# Substitutions in a minibinder against a Rhizobium MarR regulator

The target is a MarR family winged helix-turn-helix transcriptional regulator from an unclassified Rhizobium.

Target sequence: MQLDEMRLEEHAGYLCKTMSRLMSSLLQDRLKTLGIAPAQFAVMLAIDQTGSPLQKDIVEALDQEQATVANTLARMERDGLVVRRPYEKDARVQKVSLTPRAEEIWAESLEKATEINELALSGLTSEERDSFILLMQKVIYTLRAVNGKPPQEWEERCGRSFSGCPEMIVRECADTDMETA

Starting binder, 65 residues: MSEEFYRRTYRVLMARGRRQLRIGIERYRSGELSEEEAVRFIRRTLRNMEHFTRSFPEKIREARQ

Predicted structure:
Amino acid sequence: MQLDEMRLEEHAGYLCKTMSRLMSSLLQDRLKTLGIAPAQFAVMLAIDQTGSPLQKDIVEALDQEQATVANTLARMERDGLVVRRPYEKDARVQKVSLTPRAEEIWAESLEKATEINELALSGLTSEERDSFILLMQKVIYTLRAVNGKPPQEWEERCGRSFSGCPEMIVRECADTDMETA
Amino acid sequence: MSEEFYRRTYRVLMARGRRQLRIGIERYRSGELSEEEAVRFIRRTLRNMEHFTRSFPEKIREARQ
Repeated sequence: MQLDEMRLEEHAGYLCKTMSRLMSSLLQDRLKTLGIAPAQFAVMLAIDQTGSPLQKDIVEALDQEQATVANTLARMERDGLVVRRPYEKDARVQKVSLTPRAEEIWAESLEKATEINELALSGLTSEERDSFILLMQKVIYTLRAVNGKPPQEWEERCGRSFSGCPEMIVRECADTDMETA
Repeated sequence: MSEEFYRRTYRVLMARGRRQLRIGIERYRSGELSEEEAVRFIRRTLRNMEHFTRSFPEKIREARQ
């Protein structure tokens, strides 16, 4: 049996791109009143998630081109959202922090972004959303390996192992509201 | 938006906050964050969580009406 003609709506790449575009559009609309763009929000999220990251850590976290992240940071620094300082132990790298102005709007920004994520998943049951997140993480693990990126970093970020087979995901069953399902 | 939507969103935000507190402590212990950086990280996380505890009850009440 063959899949002779596959529709766009059956391609994982098309679905991912479409979902990302639609979520970004919603985020842009919701963040307008706070004066920040989706790309700036992503950088702020990477900073908030780790504390005071190096610029290279932000590039890695966002999995974007170095130049794209650098341009976004330059605009954010000009707009008073971040400050960049040479790292004390290696002046060739820059340490990035949120400004007080960025912190003042961050809670509401995070609230709006989280609402969009919950809205996007609102048609799914709790079991379906846990499976959806897990499956996306497994696909990303494979793609990271194919692209020569350290897959162990992804396992650390997700808090689970993807090596071997799905039954090695015992931690997921213990950590979710789905433990009895 | 429904009452359940806001309750679930609140739970997600608070769970994130609790995880962030653990991360801040772990990164301080590993030396990835200085003491000053860790205090700032934890204080920001707590301030955000406090904001959510104030904002979401109102959203839930309005959704009920």

The site includes a helix ending at T50, the loop after it, and a largely acidic helical stretch from E103 to L119. The binder meets it with two helices.

All structures and effects described here are computed, and however plausible, remain untested by experiment. Substitutions are in the binder, and target residues are labelled as such. Each variant is built on, and compared with, the best design so far, called the baseline.

## R16Y + Q20N

Predicted binding moves upward with R16Y + Q20N, which becomes the baseline. On the first helix, R16 formed a salt bridge with target D48 and touched L110. Tyrosine hydrogen-bonds to target D48 and lies against L45, Q49 and L110, suggesting a spot suited to a ring with a polar tip. N20 keeps glutamine's bond to the target D48 backbone and adds one to its side chain. The binder also repositions, and either substitution could be responsible.

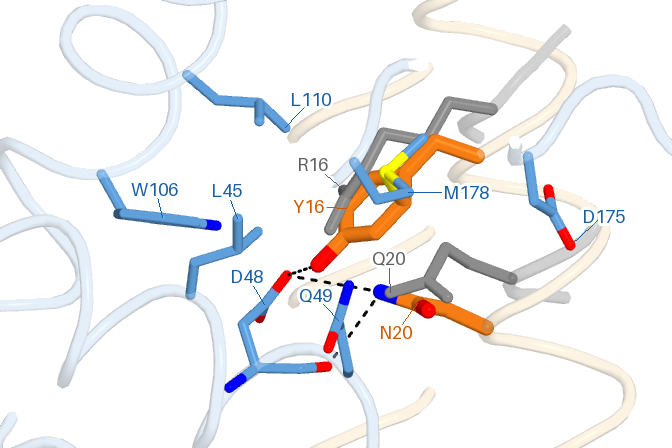
R16Y + Q20N near target L45, D48, Q49 and L110, with old side chains gray, new ones orange and target residues blue. The close-ups each come from a single predicted structure, whose polar contacts are dashed; the text goes by what most predictions agree on, which may be fewer bonds.

## Y16R + F41I + R44H + N48L

This variant looks like a step backward in the model. Restoring R16 gives up the ring's broader contact, and N20 loses its bonds as the binder moves. On the second helix, I41 retains only target G51, while H44 replaces salt bridges to target D48 and E103 with a hydrogen bond to D48. L48 reaches target W106, evidently without compensating.

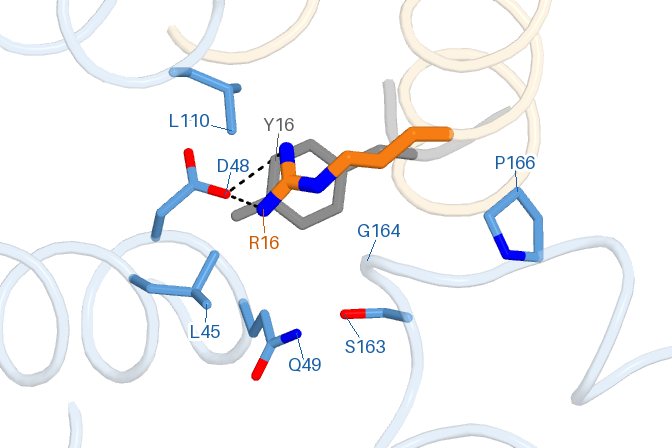
Y16R near target L45, D48, Q49 and L110.

## R19Y + R27Y + R40K + F41L

On this prediction, these substitutions would make binding much weaker. The arginines had hydrogen-bonded to the target backbone: R19 at Q49, R27 at T50 and S52, and R40 at L98. Those bonds disappear, along with R40's salt bridge to target E103, and L41 covers less surface than phenylalanine. Arginine's long, branched hydrogen-bond donor may be hard to replace here.

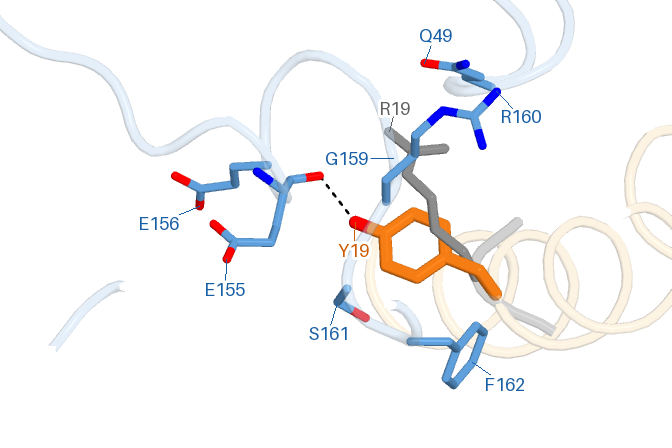
R19Y near target Q49.

## T9V + V12S + N48S + F56M

Predicted binding remains comparable after these substitutions, so the baseline stays. V9 adds target E118 to threonine's contacts with T114 and E115, while the smaller S12 and S48 only graze the target. M56 replaces phenylalanine against target E111. Small gains and losses may cancel.

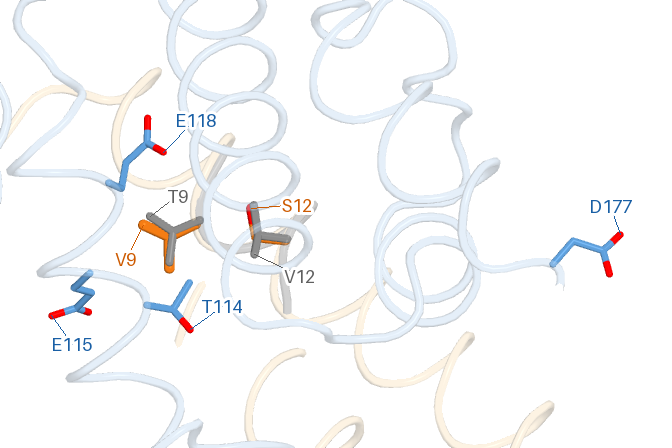
T9V + V12S beside target T114, E115 and E118.

## A15E + Y16N + R19I + E26W

Carrying these substitutions, the binder is expected to be much weaker than the baseline. N16 and I19 lose their predecessors' hold around target D48 and Q49, probably the main cost. E15, like alanine, makes no lasting contact, and W26 finds target R157, outside the main site.

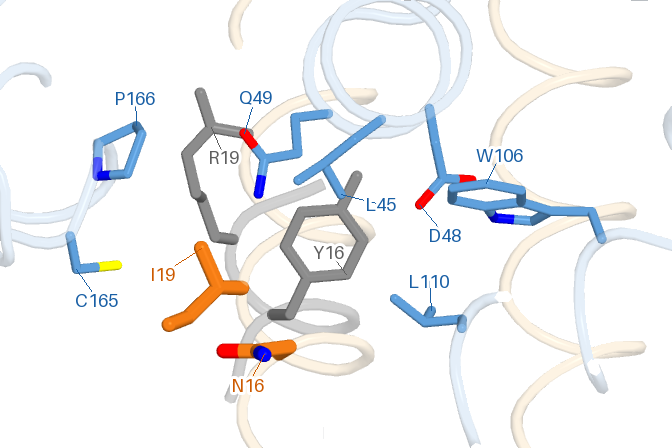
Y16N + R19I near target L45, D48, Q49 and L110.

## I23T + E32Y

Predicted binding shows no clear change with I23T + E32Y, and the baseline stands. Either side chain at position 23 only brushes target Q49 and T50. In the binder's loop, Y32 keeps a backbone bond to target K95 and adds contacts with P53, L54 and D57. Why these bring no benefit is unclear.

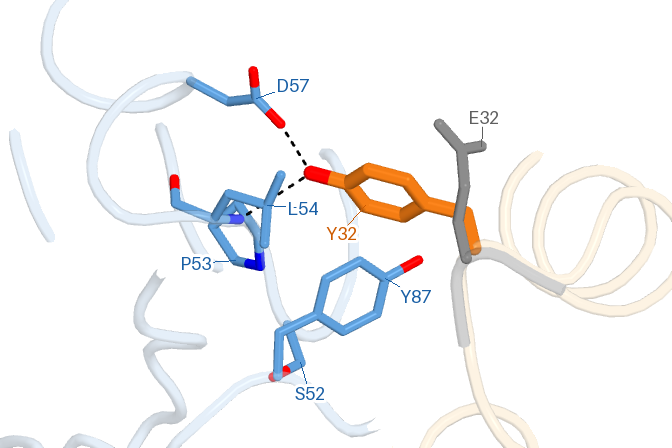
E32Y beside target P53, L54 and D57.

## G24A + F41L + H51Y + F52W

This variant looks like an improvement in the model and becomes the baseline. F52 touched target A107; tryptophan also reaches L110 and E111, and its ring NH can explain a new hydrogen bond to the A107 backbone. Y51 sits more firmly against target A107 than histidine did. A24 makes no contact but may stabilize the first helix, while L41 keeps only target G51. Their separate contributions are unresolved.

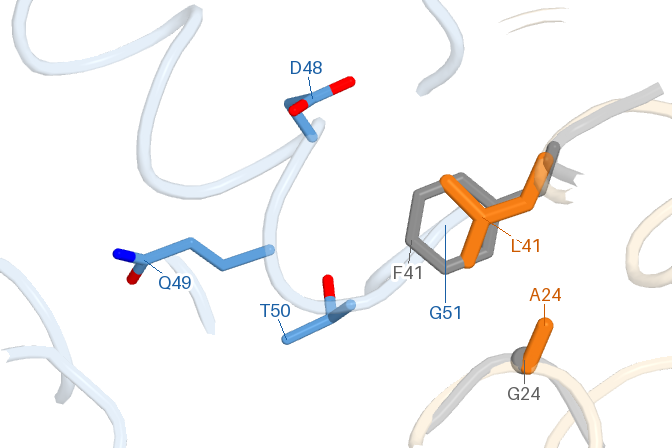
F41L + G24A near target D48, Q49, T50 and G51.

## T9V + Y16R + L33M + F56Y

According to the prediction, these substitutions would weaken binding greatly. R16 restores the salt bridge to target D48 but loses Q49. M33 gives up leucine's fit against target G51 and S52, and nearby loop contacts loosen. These losses appear to outweigh V9's contact with target E118 and Y56's new hydrogen bond to E115.

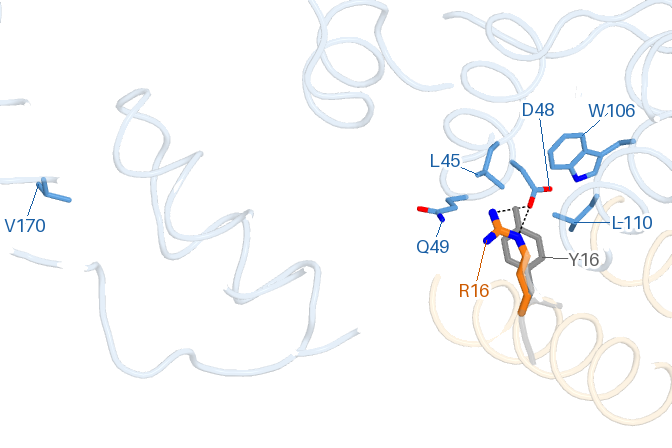
Y16R near target L45, D48, Q49 and L110.

## R11E + R40E

Computed binding deteriorates sharply after R11E + R40E. Position 11 has no lasting contact either way. R40, however, bonded to the target L98 backbone and paired with E103, whereas glutamate puts like charges together. Repulsion is the likely explanation, although both substitutions make the binder more negative toward an acidic surface.

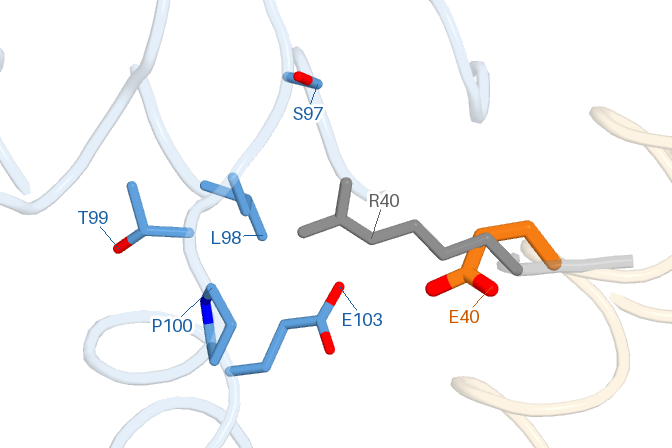
R40E beside target L98 and E103.

## M1K + Y10P + Y16K + R44K

With these substitutions, the binder is predicted to be far weaker, and the model cannot place it reliably. In the baseline, M1 touches target L119, Y16 lies by L45 and L110, and R44 bridges D48 and E103. Lysine may reproduce none of these well. Y10 makes no contact, but proline could disrupt the first helix.

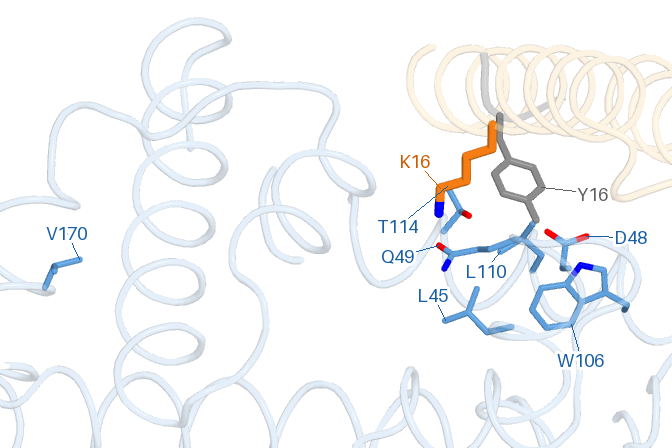
Y16K near target L45, D48, Q49 and L110.

## V12A + V39A + Y51F + F56Y

Predicted binding holds level, leaving the baseline unchanged. A12 withdraws somewhat from target T114, and position 39 stays clear of the interface. F51 still rests against target A107, suggesting that the hydroxyl is dispensable. Y56 adds a hydrogen bond to target E115 without evident gain.

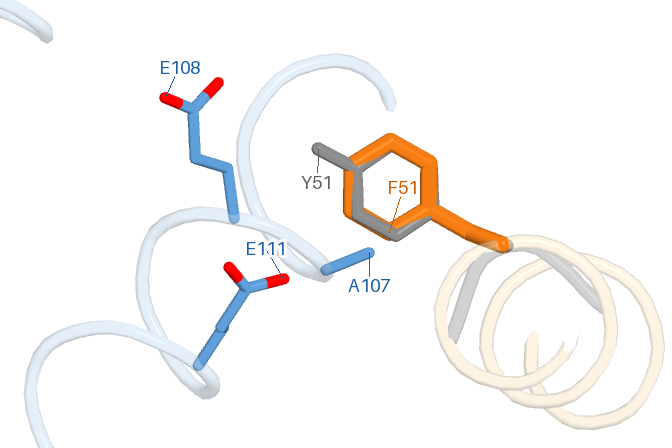
Y51F beside target A107, E108 and E111.

## R27T + F56Q

The modelled R27T + F56Q variant looks like a setback. Threonine loses arginine's contact with target T50 and salt bridge to E153, and binder residues E32 and L33 also disengage. Q56 leaves target E111. Because a later comparison is needed to judge that loss, the better clue here is the loosened loop, which R27 may help to seat.

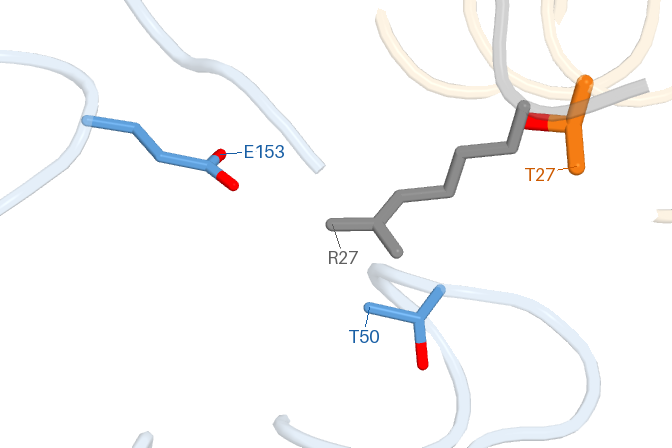
R27T near target T50 and E153.

## F5K + R18I + E37Q + Y51F

On this prediction, binding would be considerably weaker. F5 lay across target E115, E118 and L119; lysine reaches only S122. Q37 loses glutamate's salt bridge to target K95, and the binder shifts. Position 18 makes no contact and F51 keeps target A107, so the lost ring at 5 and charge at 37 are likelier causes.

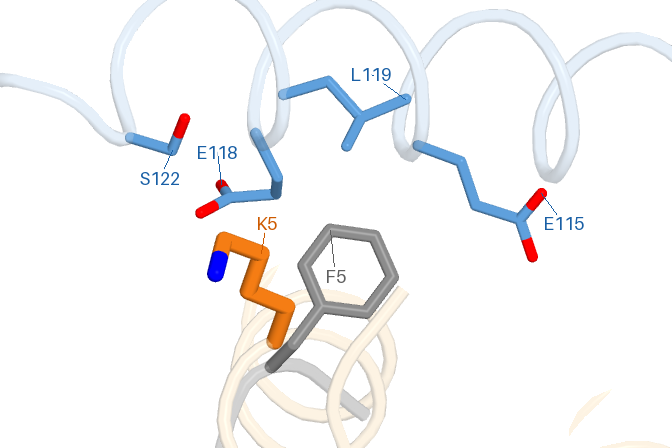
F5K near target E115, E118, L119 and S122.

## E32Y + F56M

Modelled binding stays about the same after E32Y + F56M, which is not kept. Y32 again reaches target P53, L54 and D57, and removes a negative charge near E153. M56 preserves contact with target E111. Neither position appears to demand its original side chain.

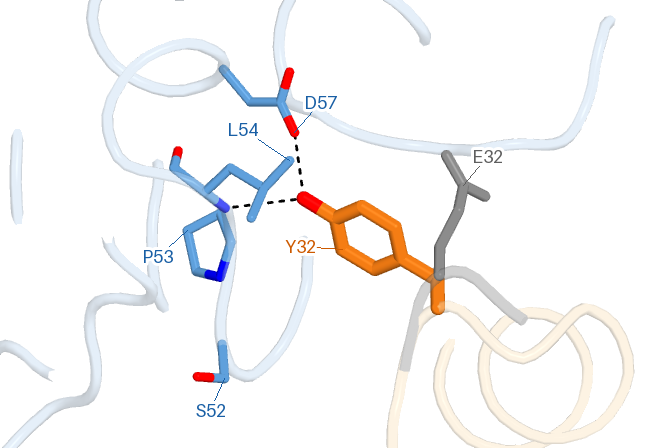
E32Y beside target P53, L54 and D57.

## I23T + E32Y

Carrying this pair, the current baseline probably binds no differently, and it stays as it was. T23 settles against target T50 while R27 loses contact there. Y32 repeats its interactions with target P53, L54 and D57, showing that a larger interface need not mean stronger predicted binding.

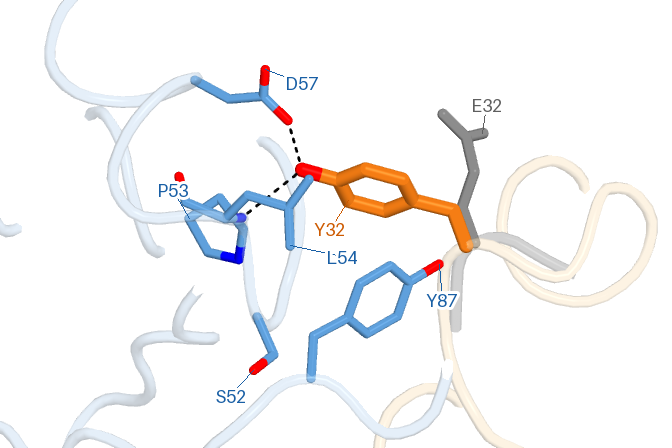
E32Y near target S52, P53, L54 and D57.

## T9V + V12S + I23T + P57A

Predicted binding rises, and this variant becomes the baseline. V9 adds target E118, while S12 and T23 touch the target only lightly. Binder S55 gains a hydrogen bond to target E111 as F56 leaves it. Position 57 makes no contact, but replacing proline may regularize the second helix. The other substitutions appeared in neutral variants, making P57A a plausible but unisolated cause.

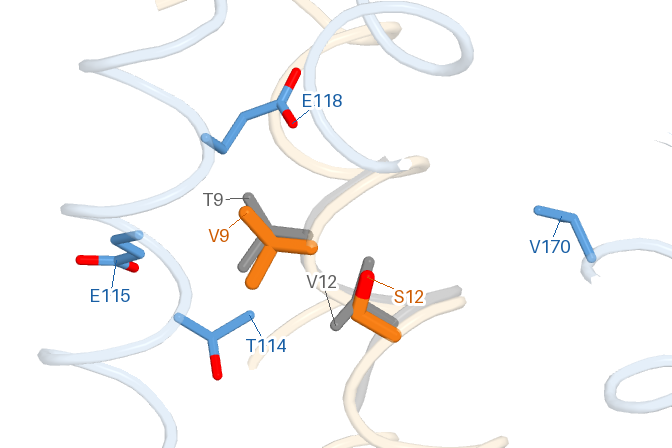
T9V + V12S beside target T114, E115 and E118.

## R8L + N48V

R8L + N48V looks like a large step backward in the model. R8 formed a salt bridge with target E118 and a hydrogen bond to S126; leucine can make neither. V48 adds contact with target W106, but its branching is less favorable in a helix. Either change could contribute, and bonds from the binder's loop also disappear.

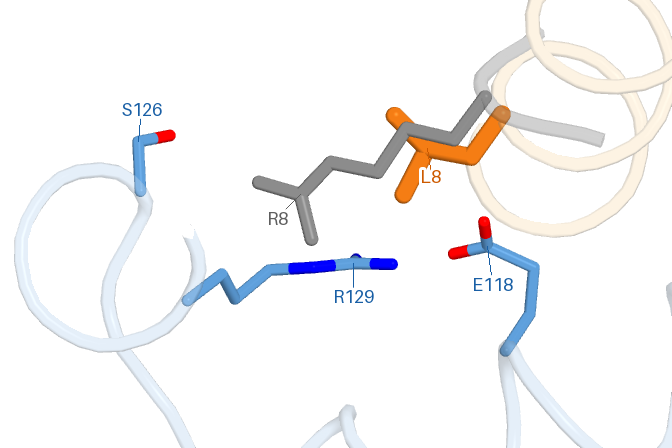
R8L near target E118, S126 and R129.

## L13N + E37K + R44K + R47Q

These substitutions are predicted to weaken binding severely, leaving no dependable model of the complex. L13 had supplied a nonpolar surface against target L110, E111 and T114, which asparagine would make polar. K37 reverses a charge that paired with target R85 and K95. K44 and Q47 replace arginines paired with target E103. Any of these could be costly.

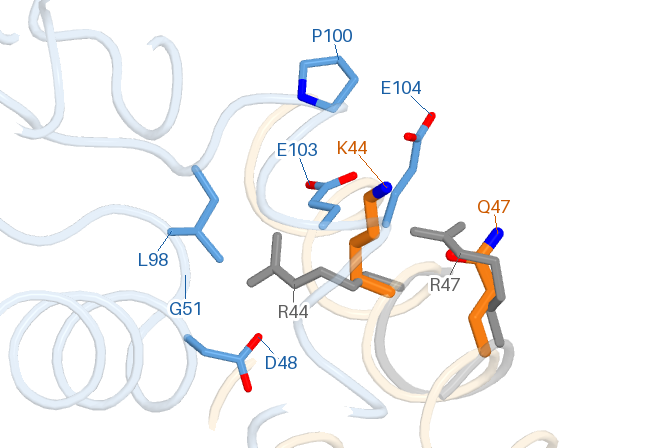
R44K + R47Q near target D48 and E103, with the variant overlaid on the baseline's pose.

## The resulting design

The best design carries T9V + V12S + R16Y + Q20N + I23T + G24A + F41L + H51Y + F52W + P57A. Its predicted binding is far better than the starting binder's, and its interface is modelled with confidence.

Final sequence: MSEEFYRRVYRSLMAYGRRNLRTAIERYRSGELSEEEAVRLIRRTLRNMEYWTRSFAEKIREARQ

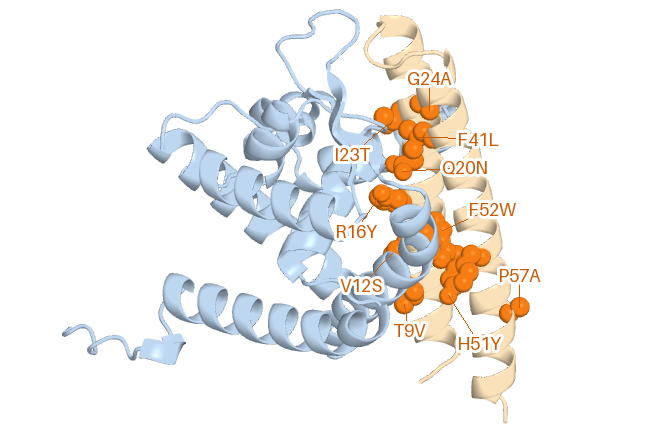
The final complex, with the target pale blue, the binder pale orange and changed side chains as orange spheres.

## What the target wants

The predictions favor nonpolar contact supported by matched charges, although grouped substitutions leave individual contributions uncertain. On the binder's first helix, they favor F5 by target L119, L13 by L110 and T114, and Y16 with N20 around D48. On the second, they favor a ring at 51 and tryptophan at 52, against target A107.

Arginines suit binder positions 8, facing target E118, and 40, 44 and 47, facing E103. Binder E37 complements target R85 and K95, while R27 and L33 hold the region from target T50 to S52. Positions 12, 23, 32 and 56 appear tolerant.

The predictions argue against reversing interface charges, replacing these arginines, removing the rings at 5 and 16, and placing proline within a helix.